# Reading mutations at a minibinder interface

Trp9 of the target, a DUF4262 domain-containing protein from Actinomycetes, offers a broad aromatic ring from a helix near the start of the chain. A 77-residue minibinder begins with Thr55, Pro57 and Pro58 against that ring. Its third strand pairs with the target strand at Tyr30 and Leu32, and its first helix lies beside target Leu32 and Arg35.

Target sequence: MNDLQEQAWLDQEDANVRDCVRTYGCFLTYVLAGRKETSTSFCYTTGLFGIGHPELIVFGLSQATAGGLLNLCYARVRDGHDLMPGEIFSFAGAPERVRVEVFPRPGDVLYTANRFYERPDEFSVPAYQLTWDVEGAFPEDAGYPYGPHVQPAPGTFVLDEDDECGCGCGC

Starting binder: MSSEEILEEFNELVDEVAEALLDLVEESEDDELDGITIDLSMEDEDGDVYETRITVPPRKFRVGKGSVEITSYRRKR

Folding the sequences together gives this model.
Amino acid sequence: MNDLQEQAWLDQEDANVRDCVRTYGCFLTYVLAGRKETSTSFCYTTGLFGIGHPELIVFGLSQATAGGLLNLCYARVRDGHDLMPGEIFSFAGAPERVRVEVFPRPGDVLYTANRFYERPDEFSVPAYQLTWDVEGAFPEDAGYPYGPHVQPAPGTFVLDEDDECGCGCGC
Amino acid sequence: MSSEEILEEFNELVDEVAEALLDLVEESEDDELDGITIDLSMEDEDGDVYETRITVPPRKFRVGKGSVEITSYRRKR
């Protein structure tokens, strides 16, 4: 792909994001888990920063489930009910509880949101991580049924392309 | 078949396409598969349109874990 083709692709994607934010208030980016056993999926918003709220990111859910959750959270924020770090809430008809935490270093991950709002990584839009439970167990709790990588603790998420060197030193 | 069942099947198809695309991208290893956009759409009997875009961003715009991204939305008629 040459530079003109790459720019045209990006222009098309920027237009799509702009249209979705204008039409629906929020654009959702779902990123599939890579094929490593320690990989996880994630989904994040673009649009909440424009209404005075941090963006949201959630890990380890299917595309349909993550989308549903983030759209419900967007609607709550749009209606004037900000999410607050430390808050735990649930939605009618959903069995899971959701916990809100500050997501450190959103500039490493939320590239669509930062491109939309023209923010460099070091001055990224702020973000909160949403963590879901399984029958009362959050990832740090005994009885949580999934591996620790599925919902990384805030500040511990590492993109797949950043493997350590073969000696195990902290690269 | 109810509209809910049709939507579930559409989402399953979206997931299958995205997973297959990720396999192709991972097998390439030389990153020659980039800048891909796949649009899927479905209209139910009520005229609601469900649209999904699946992308493989150009290599220099990829951020980490997945090379495959999905966005979905619904347009009412």
């Amino acid at each position: 792909m040459n530079d003109l083709q790459e720019q045209a692709w990006l222009d098309q994607e920027d237009a799509n994001v702009r249209d979705c934010v204008r039409t629906y208030g929020c654009f959702l980016t779902y990123v599939l888990a890579g094929r490593k056993e320690t990989s996880t999926s994630f989904c994040y918003t673009t649009g909440l920063f424009g209404i005075g709220h941090p963006e949201l990111i959630v890990f380890g859910l299917s595309q349909a489930t993550a989308g549903g959750l983030l759209n419900l959270c967007y609607a709550r924020v749009r209606d004037g009910h900000d999410l607050m770090p430390g808050e735990i809430f649930s939605f009618a008809g959903a069995p899971e509880r959701v916990r809100v935490e500050v997501f450190p270093r959103p500039g490493d991950v939320l590239y669509t949101a930062n491109r939309f709002y023209e923010r460099p990584d070091e001055f990224s839009v702020p973000a909160y991580q949403l963590t879901w439970d399984v029958e009362g167990a959050f990832p740090e709790d005994a009885g949580y049924p999934y591996g620790p990588h599925v919902q990384p603790a805030p500040g511990t998420f590492v993109l797949d392309e950043d493997d350590e060197c073969g000696c195990g030193c902290g690269c | 078949m109810s509209s809910e069942e049709i939507l579930e099947e559409f989402n399953e198809l979206v997931d299958e396409v995205a997973e297959a695309l990720l396999d192709l991208v991972e097998e390439s290893e030389d990153d020659e598969l980039d800048g891909i956009t796949i649009d899927l759409s479905m209209e139910d009997e009520d005229g609601d349109v469900y649209e999904t875009r699946i992308t493989v961003p150009p290599r220099k715009f990829r951020v980490g874990k997945g090379s495959v991204e999905i966005t979905s939305y619904r347009r009412k008629r």

All structures and binding changes here are computed predictions, not measurements. Each mutant is built on the baseline, the best design so far, and compared with it. Mutations always refer to the binder.

## E19K, E26Q, E69R and Y73R

In the helix, Glu19 forms a salt bridge with target Arg35, which Glu26 also touches. In the third strand, Glu69 meets target Val31, and Tyr73 meets target Cys20 and Tyr24. Is this mutant predicted to improve on the start?

Result: No, a step backward.

Arg69 and Arg73 form salt bridges with target Glu13 and Asp19, and Gln26 hydrogen-bonds to target Arg35. However, Lys19 loses the bridge to that arginine, and the binder sheds contacts with target Trp9. These losses may outweigh the new charge pairs.

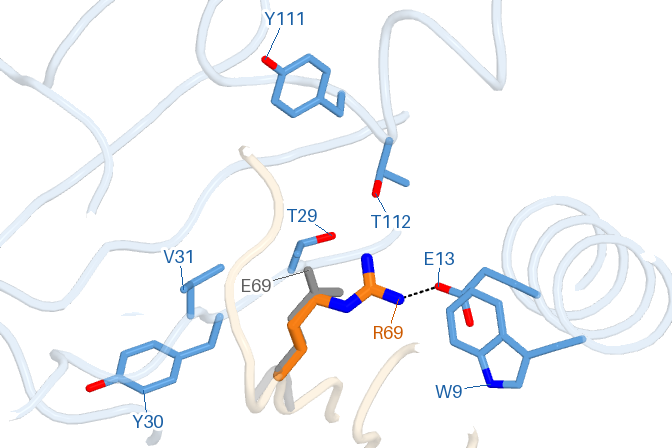
E69R, with the old side chain gray, the new one orange, and target residues including Glu13 and Val31 blue. In every panel, a dashed line is a polar contact in that particular model; only those that persist from model to model count as bonds in the text.

## F61H and G64Y

In the loop before the third strand, Phe61 rests on target Glu6 and Leu10, while Gly64 only grazes target Leu159 to Glu161. Does the pair favor or disfavor predicted binding?

Result: Favors it, and this mutant becomes the baseline.

His61 keeps the same neighbors and adds a hydrogen bond to target Glu6. Tyr64 settles against target Val31, Phe42 and Phe157 and hydrogen-bonds to the target backbone at Thr40. Filling a hydrophobic patch that glycine cannot reach is a likely benefit, though neither mutation is tested alone.

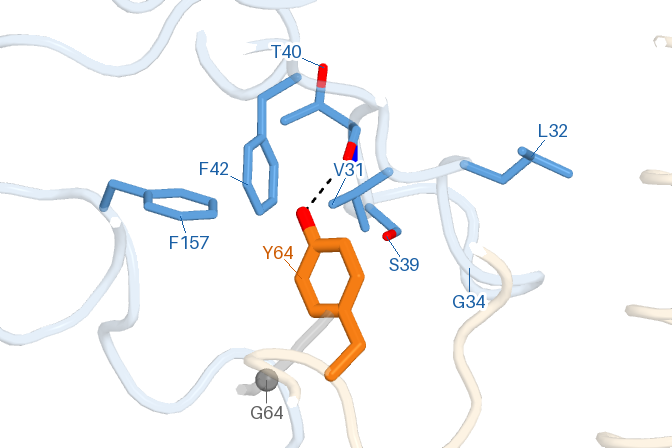
G64Y among target Val31, Thr40, Phe42 and Phe157.

## T37V, H61L and V63P

First-strand Thr37 brushes target Trp9, His61 bonds to target Glu6, and loop residue Val63 contacts target Phe42, Val109, Tyr111 and Phe157. Quick check on the prediction: gain, loss or wash?

Result: A wash, so the baseline stays.

Val37 and Leu61 both reach target Trp9, but the histidine's hydrogen bond goes, and Pro63 retains only target Tyr111. The gains and losses plausibly cancel.

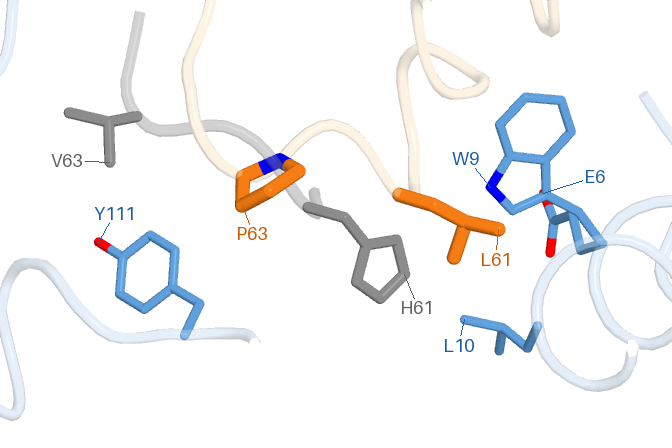
H61L and V63P with target Glu6, Trp9, Leu10 and Tyr111, the old binder overlaid on the new pose.

## P57I and K60H

In the same loop, Pro57 lies on target Trp9, and Lys60 lightly touches target Glu6 and Tyr111. Do these mutations tend to improve or spoil modelled binding?

Result: They spoil it badly.

Ile57 still meets target Trp9, but His60 has no stable partner, and binder Pro58 leaves target Met1 and Glu6. Proline restricts the backbone, so replacing it may unsettle the loop.

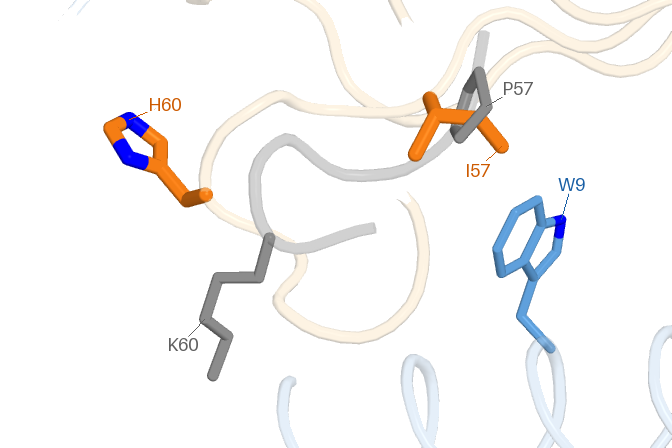
P57I and K60H with target Trp9, the old binder overlaid on the new pose.

## D15S, D23Q, V56W and R75Y

In the helix, Asp15 grazes target Gln63 and Asp23 pairs with target Arg35. In the strands, Val56 has no lasting target contact and Arg75 brushes target Tyr24. Is predicted affinity better than the baseline's?

Result: No, far poorer.

The mutant cannot be placed reliably on the target, so contacts offer no explanation. A bulky tryptophan might disturb the binder's own packing, but that is conjecture.

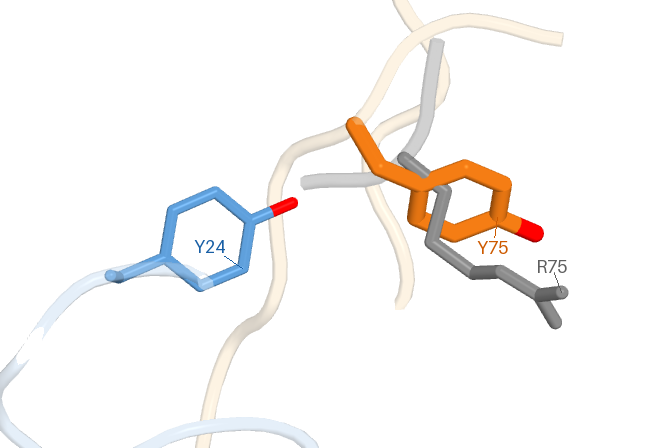
R75Y with target Tyr24, the mutant overlaid on the earlier design's pose.

## T37V, V63P, E69N and R74V

Thr37 skims target Trp9, and Val63 sits in the hydrophobic patch around target Phe42 and Tyr111. Glu69 touches target Val31, while the backbone of Arg74 bonds to target Tyr24. Is this combination predicted to be an improvement?

Result: Yes, an improvement, and all four mutations carry forward.

Val37 contacts target Trp9, Pro63 meets target Val31 and Phe42, and Asn69 meets target Thr29. Val74 keeps the backbone bond, which needs no particular side chain. T37V and V63P gave a wash alongside H61L, so the difference presumably lies in keeping His61, adding E69N and R74V, or both.

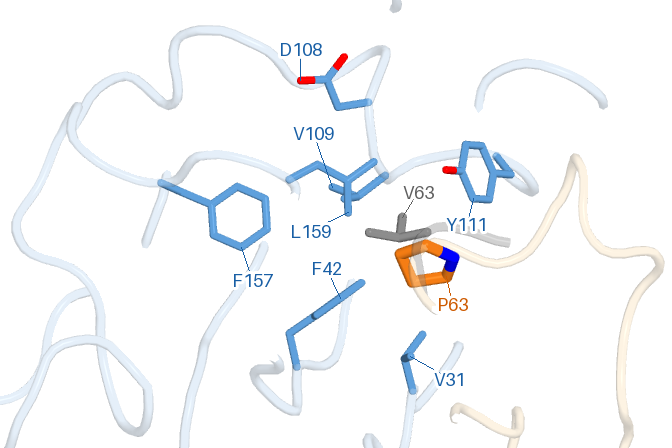
V63P with target Val31, Phe42, Val109 and Tyr111.

## L22Y and R62K

Helix residue Leu22 lies along target Leu32, Ala33 and Gly34, and loop residue Arg62 just reaches target Tyr111. Do these mutations favor or disfavor computed binding?

Result: They disfavor it.

Tyr22 trades target Ala33 for Arg35, Lys62 finds no steady partner, and binder Pro63 loses target Val31 and Phe42. The larger ring may shift how the binder sits, although R62K could also contribute.

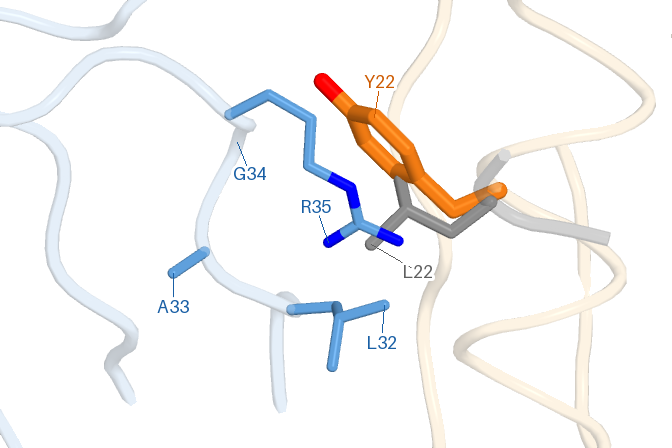
L22Y beside target Leu32, Ala33, Gly34 and Arg35.

## E26A, G35D, R53A and R62A

Glu26 bonds to the backbone of target Arg35, and the first-strand backbone at Gly35 bonds to target Trp9. Second-strand Arg53 pairs with target Glu13, and Arg62 grazes target Tyr111. Predicted gain, loss or wash?

Result: A large loss.

Ala26 and Asp35 touch the same partners without the hydrogen bonds, Ala53 loses the salt bridge, and Ala62 remains peripheral. Removing these polar links together is a likely cause.

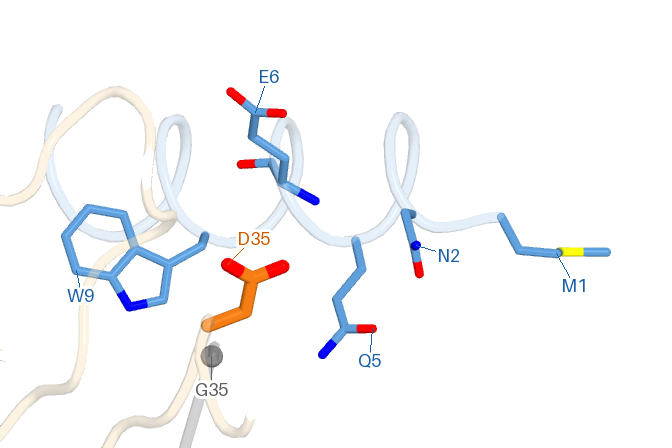
G35D near target Met1, Glu6 and Trp9.

## G66Y, T71S and Y73H

Loop residue Gly66 shares a backbone hydrogen bond with target Gly34. In the third strand, Thr71 rests on target Phe27, and Tyr73 now lacks a steady contact. Do these mutations tend to improve or spoil predicted binding?

Result: They improve it, and all three join the baseline.

Tyr66 keeps the backbone bond, lies against target Lys36 and Glu37, and adds a backbone bond to the latter. Ser71 stays on target Phe27, and His73 meets target Tyr24. Binder Glu26 also gains hydrogen bonds with target Lys36. A closer hold on this target loop may explain the gain, which comes despite the loss of binder Arg53's salt bridge.

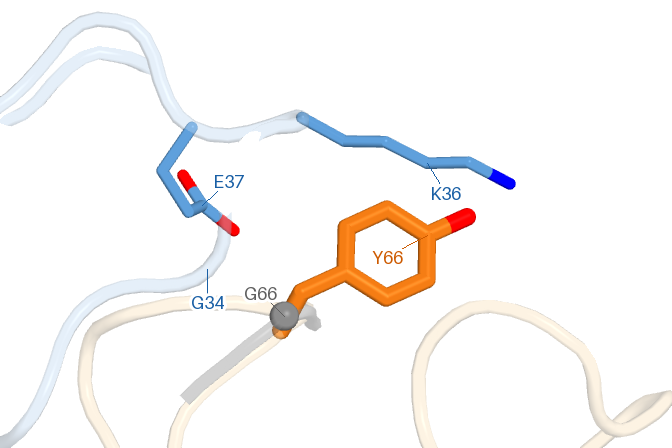
G66Y beside target Gly34, Lys36 and Glu37.

## G35V, T55F and K65N

Gly35 skims target Met1 and Trp9, second-strand Thr55 rests on that tryptophan, and the loop backbone at Lys65 bonds to target Glu37. Is better affinity expected?

Result: No, much poorer affinity is predicted.

Val35 and Phe55 both contact target Trp9, and the backbone of Asn65 bonds to target Gly34 instead. Binder Glu26 loses bonds to target Arg35 and Lys36. Extra bulk by the tryptophan may displace the binder elsewhere.

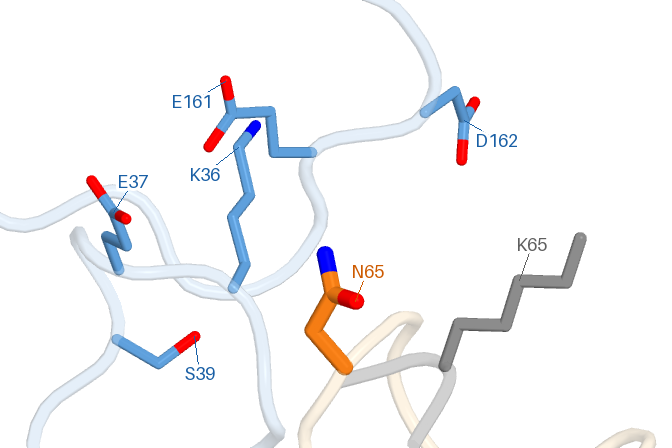
K65N with target Lys36, Glu37 and Ser39.

## L22W, P58F, K60F and H73M

Leu22 touches target Leu32 and Gly34, and Pro58 nestles among target Met1, Glu6 and Trp9. Lys60 forms a salt bridge with target Glu6, and His73 meets target Tyr24. Is this mutant predicted to beat the baseline?

Result: No, a long step backward.

The binder shifts position. Trp22 leaves target Leu32, Phe58 has no stable contact, and Phe60 touches target Glu6 without a charge to pair with it. Met73 meets target Cys20 and Tyr24. The large aromatics probably fit poorly where the original side chains sat.

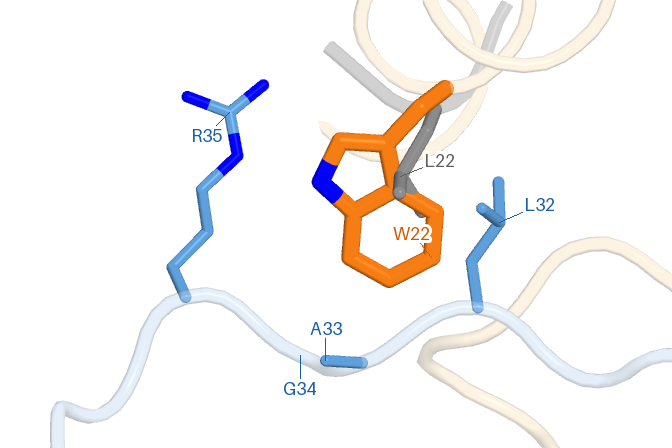
L22W with target Leu32, Gly34 and Arg35.

## L22H, D34E and H61E

Leu22 lies on target Leu32 and Gly34, loop residue Asp34 brushes target Met1, and His61 hydrogen-bonds to target Glu6. Is modelled binding favored or disfavored?

Result: Strongly disfavored.

Glu61 puts a negative charge beside target Glu6, probably replacing a hydrogen bond with repulsion. His22 loses target Leu32, and Glu34 presses on target Met1, so the blame may be shared.

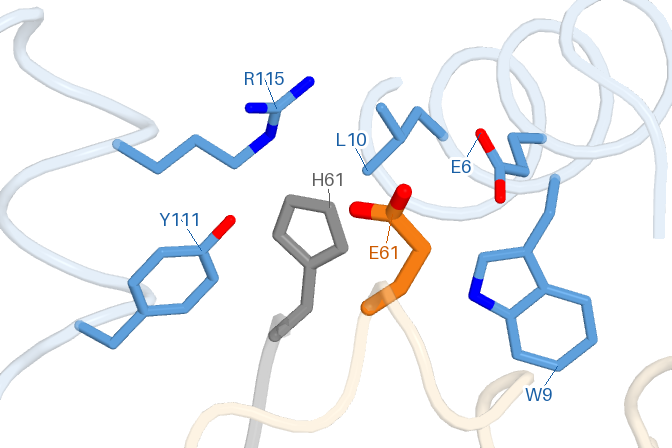
H61E near target Glu6, Trp9 and Leu10.

## D31G, I36T and H61L

Loop residue Asp31 grazes target Met1, first-strand Ile36 grazes target Trp9, and His61 engages target Glu6 and Leu10. Is the computed change a gain, a loss or a wash?

Result: A wash, and the baseline stands.

Gly31 has no steady contact, and Thr36 stays marginal. Leu61 keeps target Leu10, while binder Arg53 regains its bridge to target Glu13. The histidine's hydrogen bond seems dispensable in this setting.

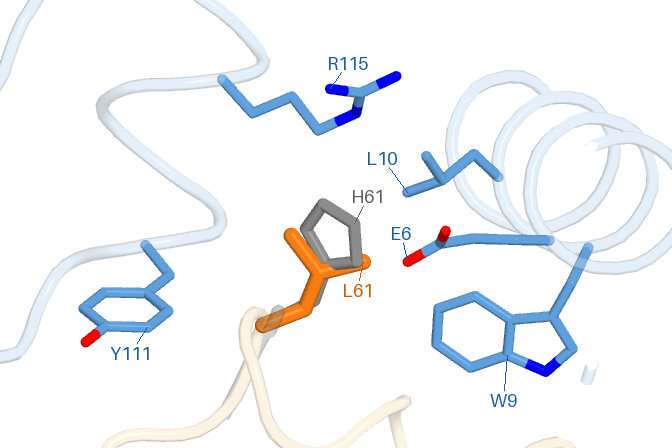
H61L near target Glu6, Leu10 and Tyr111.

## D23E and P63R

Asp23 now only skims target Arg35, while Pro63 contacts target Val109, Tyr111 and Leu159. Does this pair tend to improve or spoil predicted binding?

Result: It seems to do neither, and is not kept.

Glu23 has no stable partner. Arg63 retains target Tyr111 and Leu159, bonds to the target backbone at Gly107 and pairs with target Asp121. These additions may be offset by contacts that binder Glu26 loses.

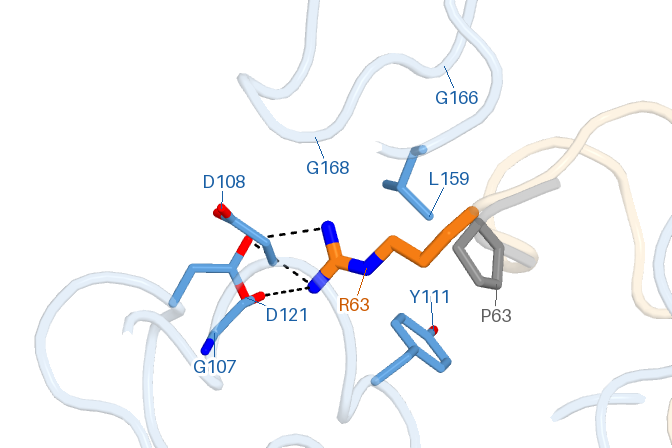
P63R with target Gly107, Tyr111, Asp121 and Leu159.

## E26H, S67I and I70Y

Glu26 hydrogen-bonds with target Arg35 and Lys36. In the third strand, Ser67 brushes target Val31 to Ala33, and Ile70 pairs with target Tyr30 and touches target Gln63. Does predicted affinity rise?

Result: No, it falls sharply.

Ile67 and Tyr70 add contact with target Leu32, and the strand pairing at position 70 survives. However, His26 holds only target Arg35, and binder Lys60 and His61 lose their polar links to target Glu6. More strand packing apparently cannot compensate.

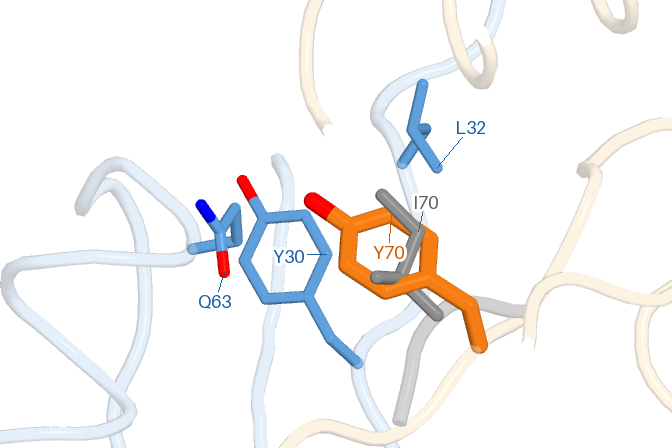
I70Y with target Tyr30, Leu32 and Gln63.

## P58W, Y66W and V68W

Pro58 sits against target Met1, Glu6 and Trp9. Tyr66 and third-strand Val68 make backbone hydrogen bonds with target Gly34 and Leu32, respectively. Is an improvement predicted?

Result: No, a major step backward.

Trp58 keeps the same neighbors, but Trp66 turns to target Asp162, and Trp68 merely touches target Leu32. Both backbone bonds disappear, suggesting that the bulky rings pry apart this end of the strand pairing.

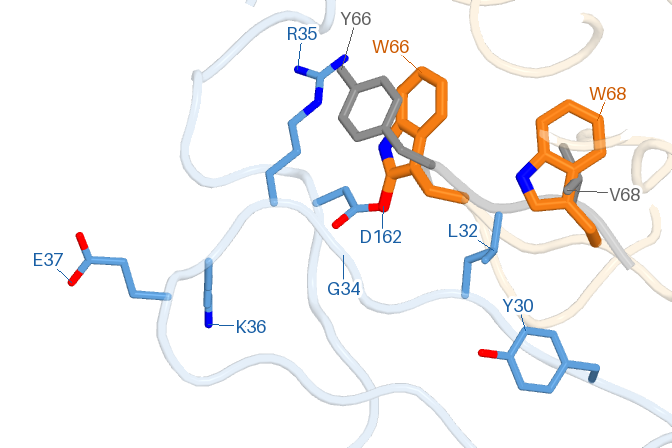
Y66W and V68W with target Leu32, Gly34 and Asp162.

## D31V and D34E

Both loop aspartates make only glancing contact with target Met1. Does replacing them favor or disfavor predicted binding?

Result: It disfavors it heavily.

Val31 has no steady contact, while Glu34 bonds to the backbone of target Met1. Binder Leu22 and Glu26 lose their contact with target Gly34. The local contacts do not explain so large a drop, though a change in loop shape might.

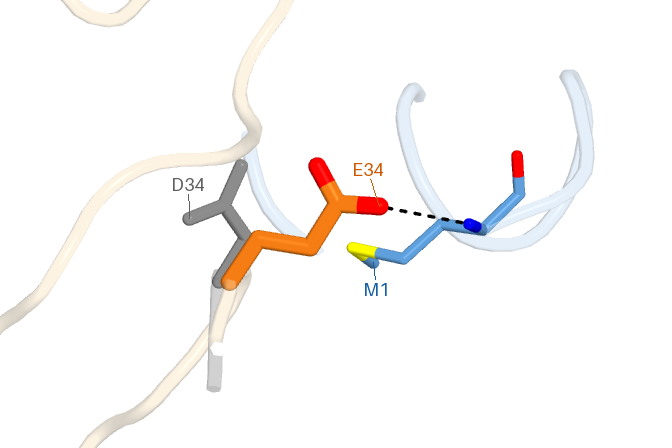
D34E beside target Met1.

## What this target wants from a binder

The best design carries T37V, F61H, V63P, G64Y, G66Y, E69N, T71S, Y73H and R74V. It is predicted to bind far better than the start, with a confidently modelled interface.

Final binder: MSSEEILEEFNELVDEVAEALLDLVEESEDDELDGIVIDLSMEDEDGDVYETRITVPPRKHRPYKYSVNISSHVRKR

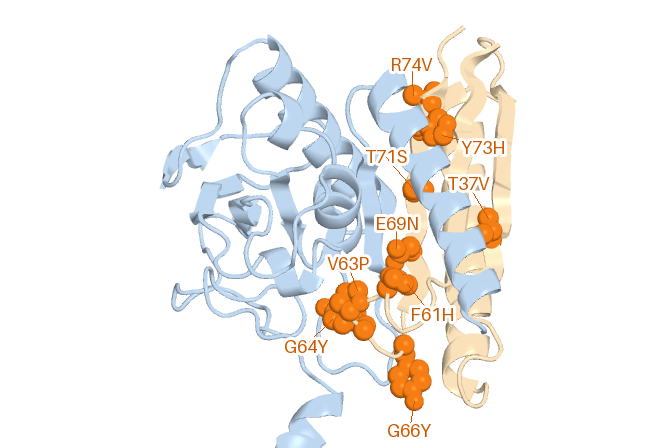
The final complex, with the target pale blue, the binder pale orange and side chains that differ from the start as orange spheres.

The predictions favor backbone pairing from binder positions 66, 68 and 70 to target Gly34, Leu32 and Tyr30. Nearby, they favor tyrosines in place of two glycines: Tyr64 on the hydrophobic patch of target Val31, Phe42 and Phe157, and Tyr66 along target Lys36 and Glu37. On the binder's helix, aliphatic Leu22 and hydrogen-bonding Glu26 suit the target stretch from Leu32 to Lys36.

Around target Trp9, the preference is for compact binder residues: Gly35, Thr55, Pro57 and Pro58. Binder Lys60 and His61 complement target Glu6, although leucine appears tolerated at 61, and position 63 accommodates valine, proline or arginine.

The predictions argue against an acid at binder position 61, rings at 22, added bulk at 35, 55, 58 or 68, and lengthening Asp34. Because these mutations all come in groups, each warning is an inference. Across them, large side chains seem to help where there is room, and to hurt where they cost existing backbone bonds and close fit.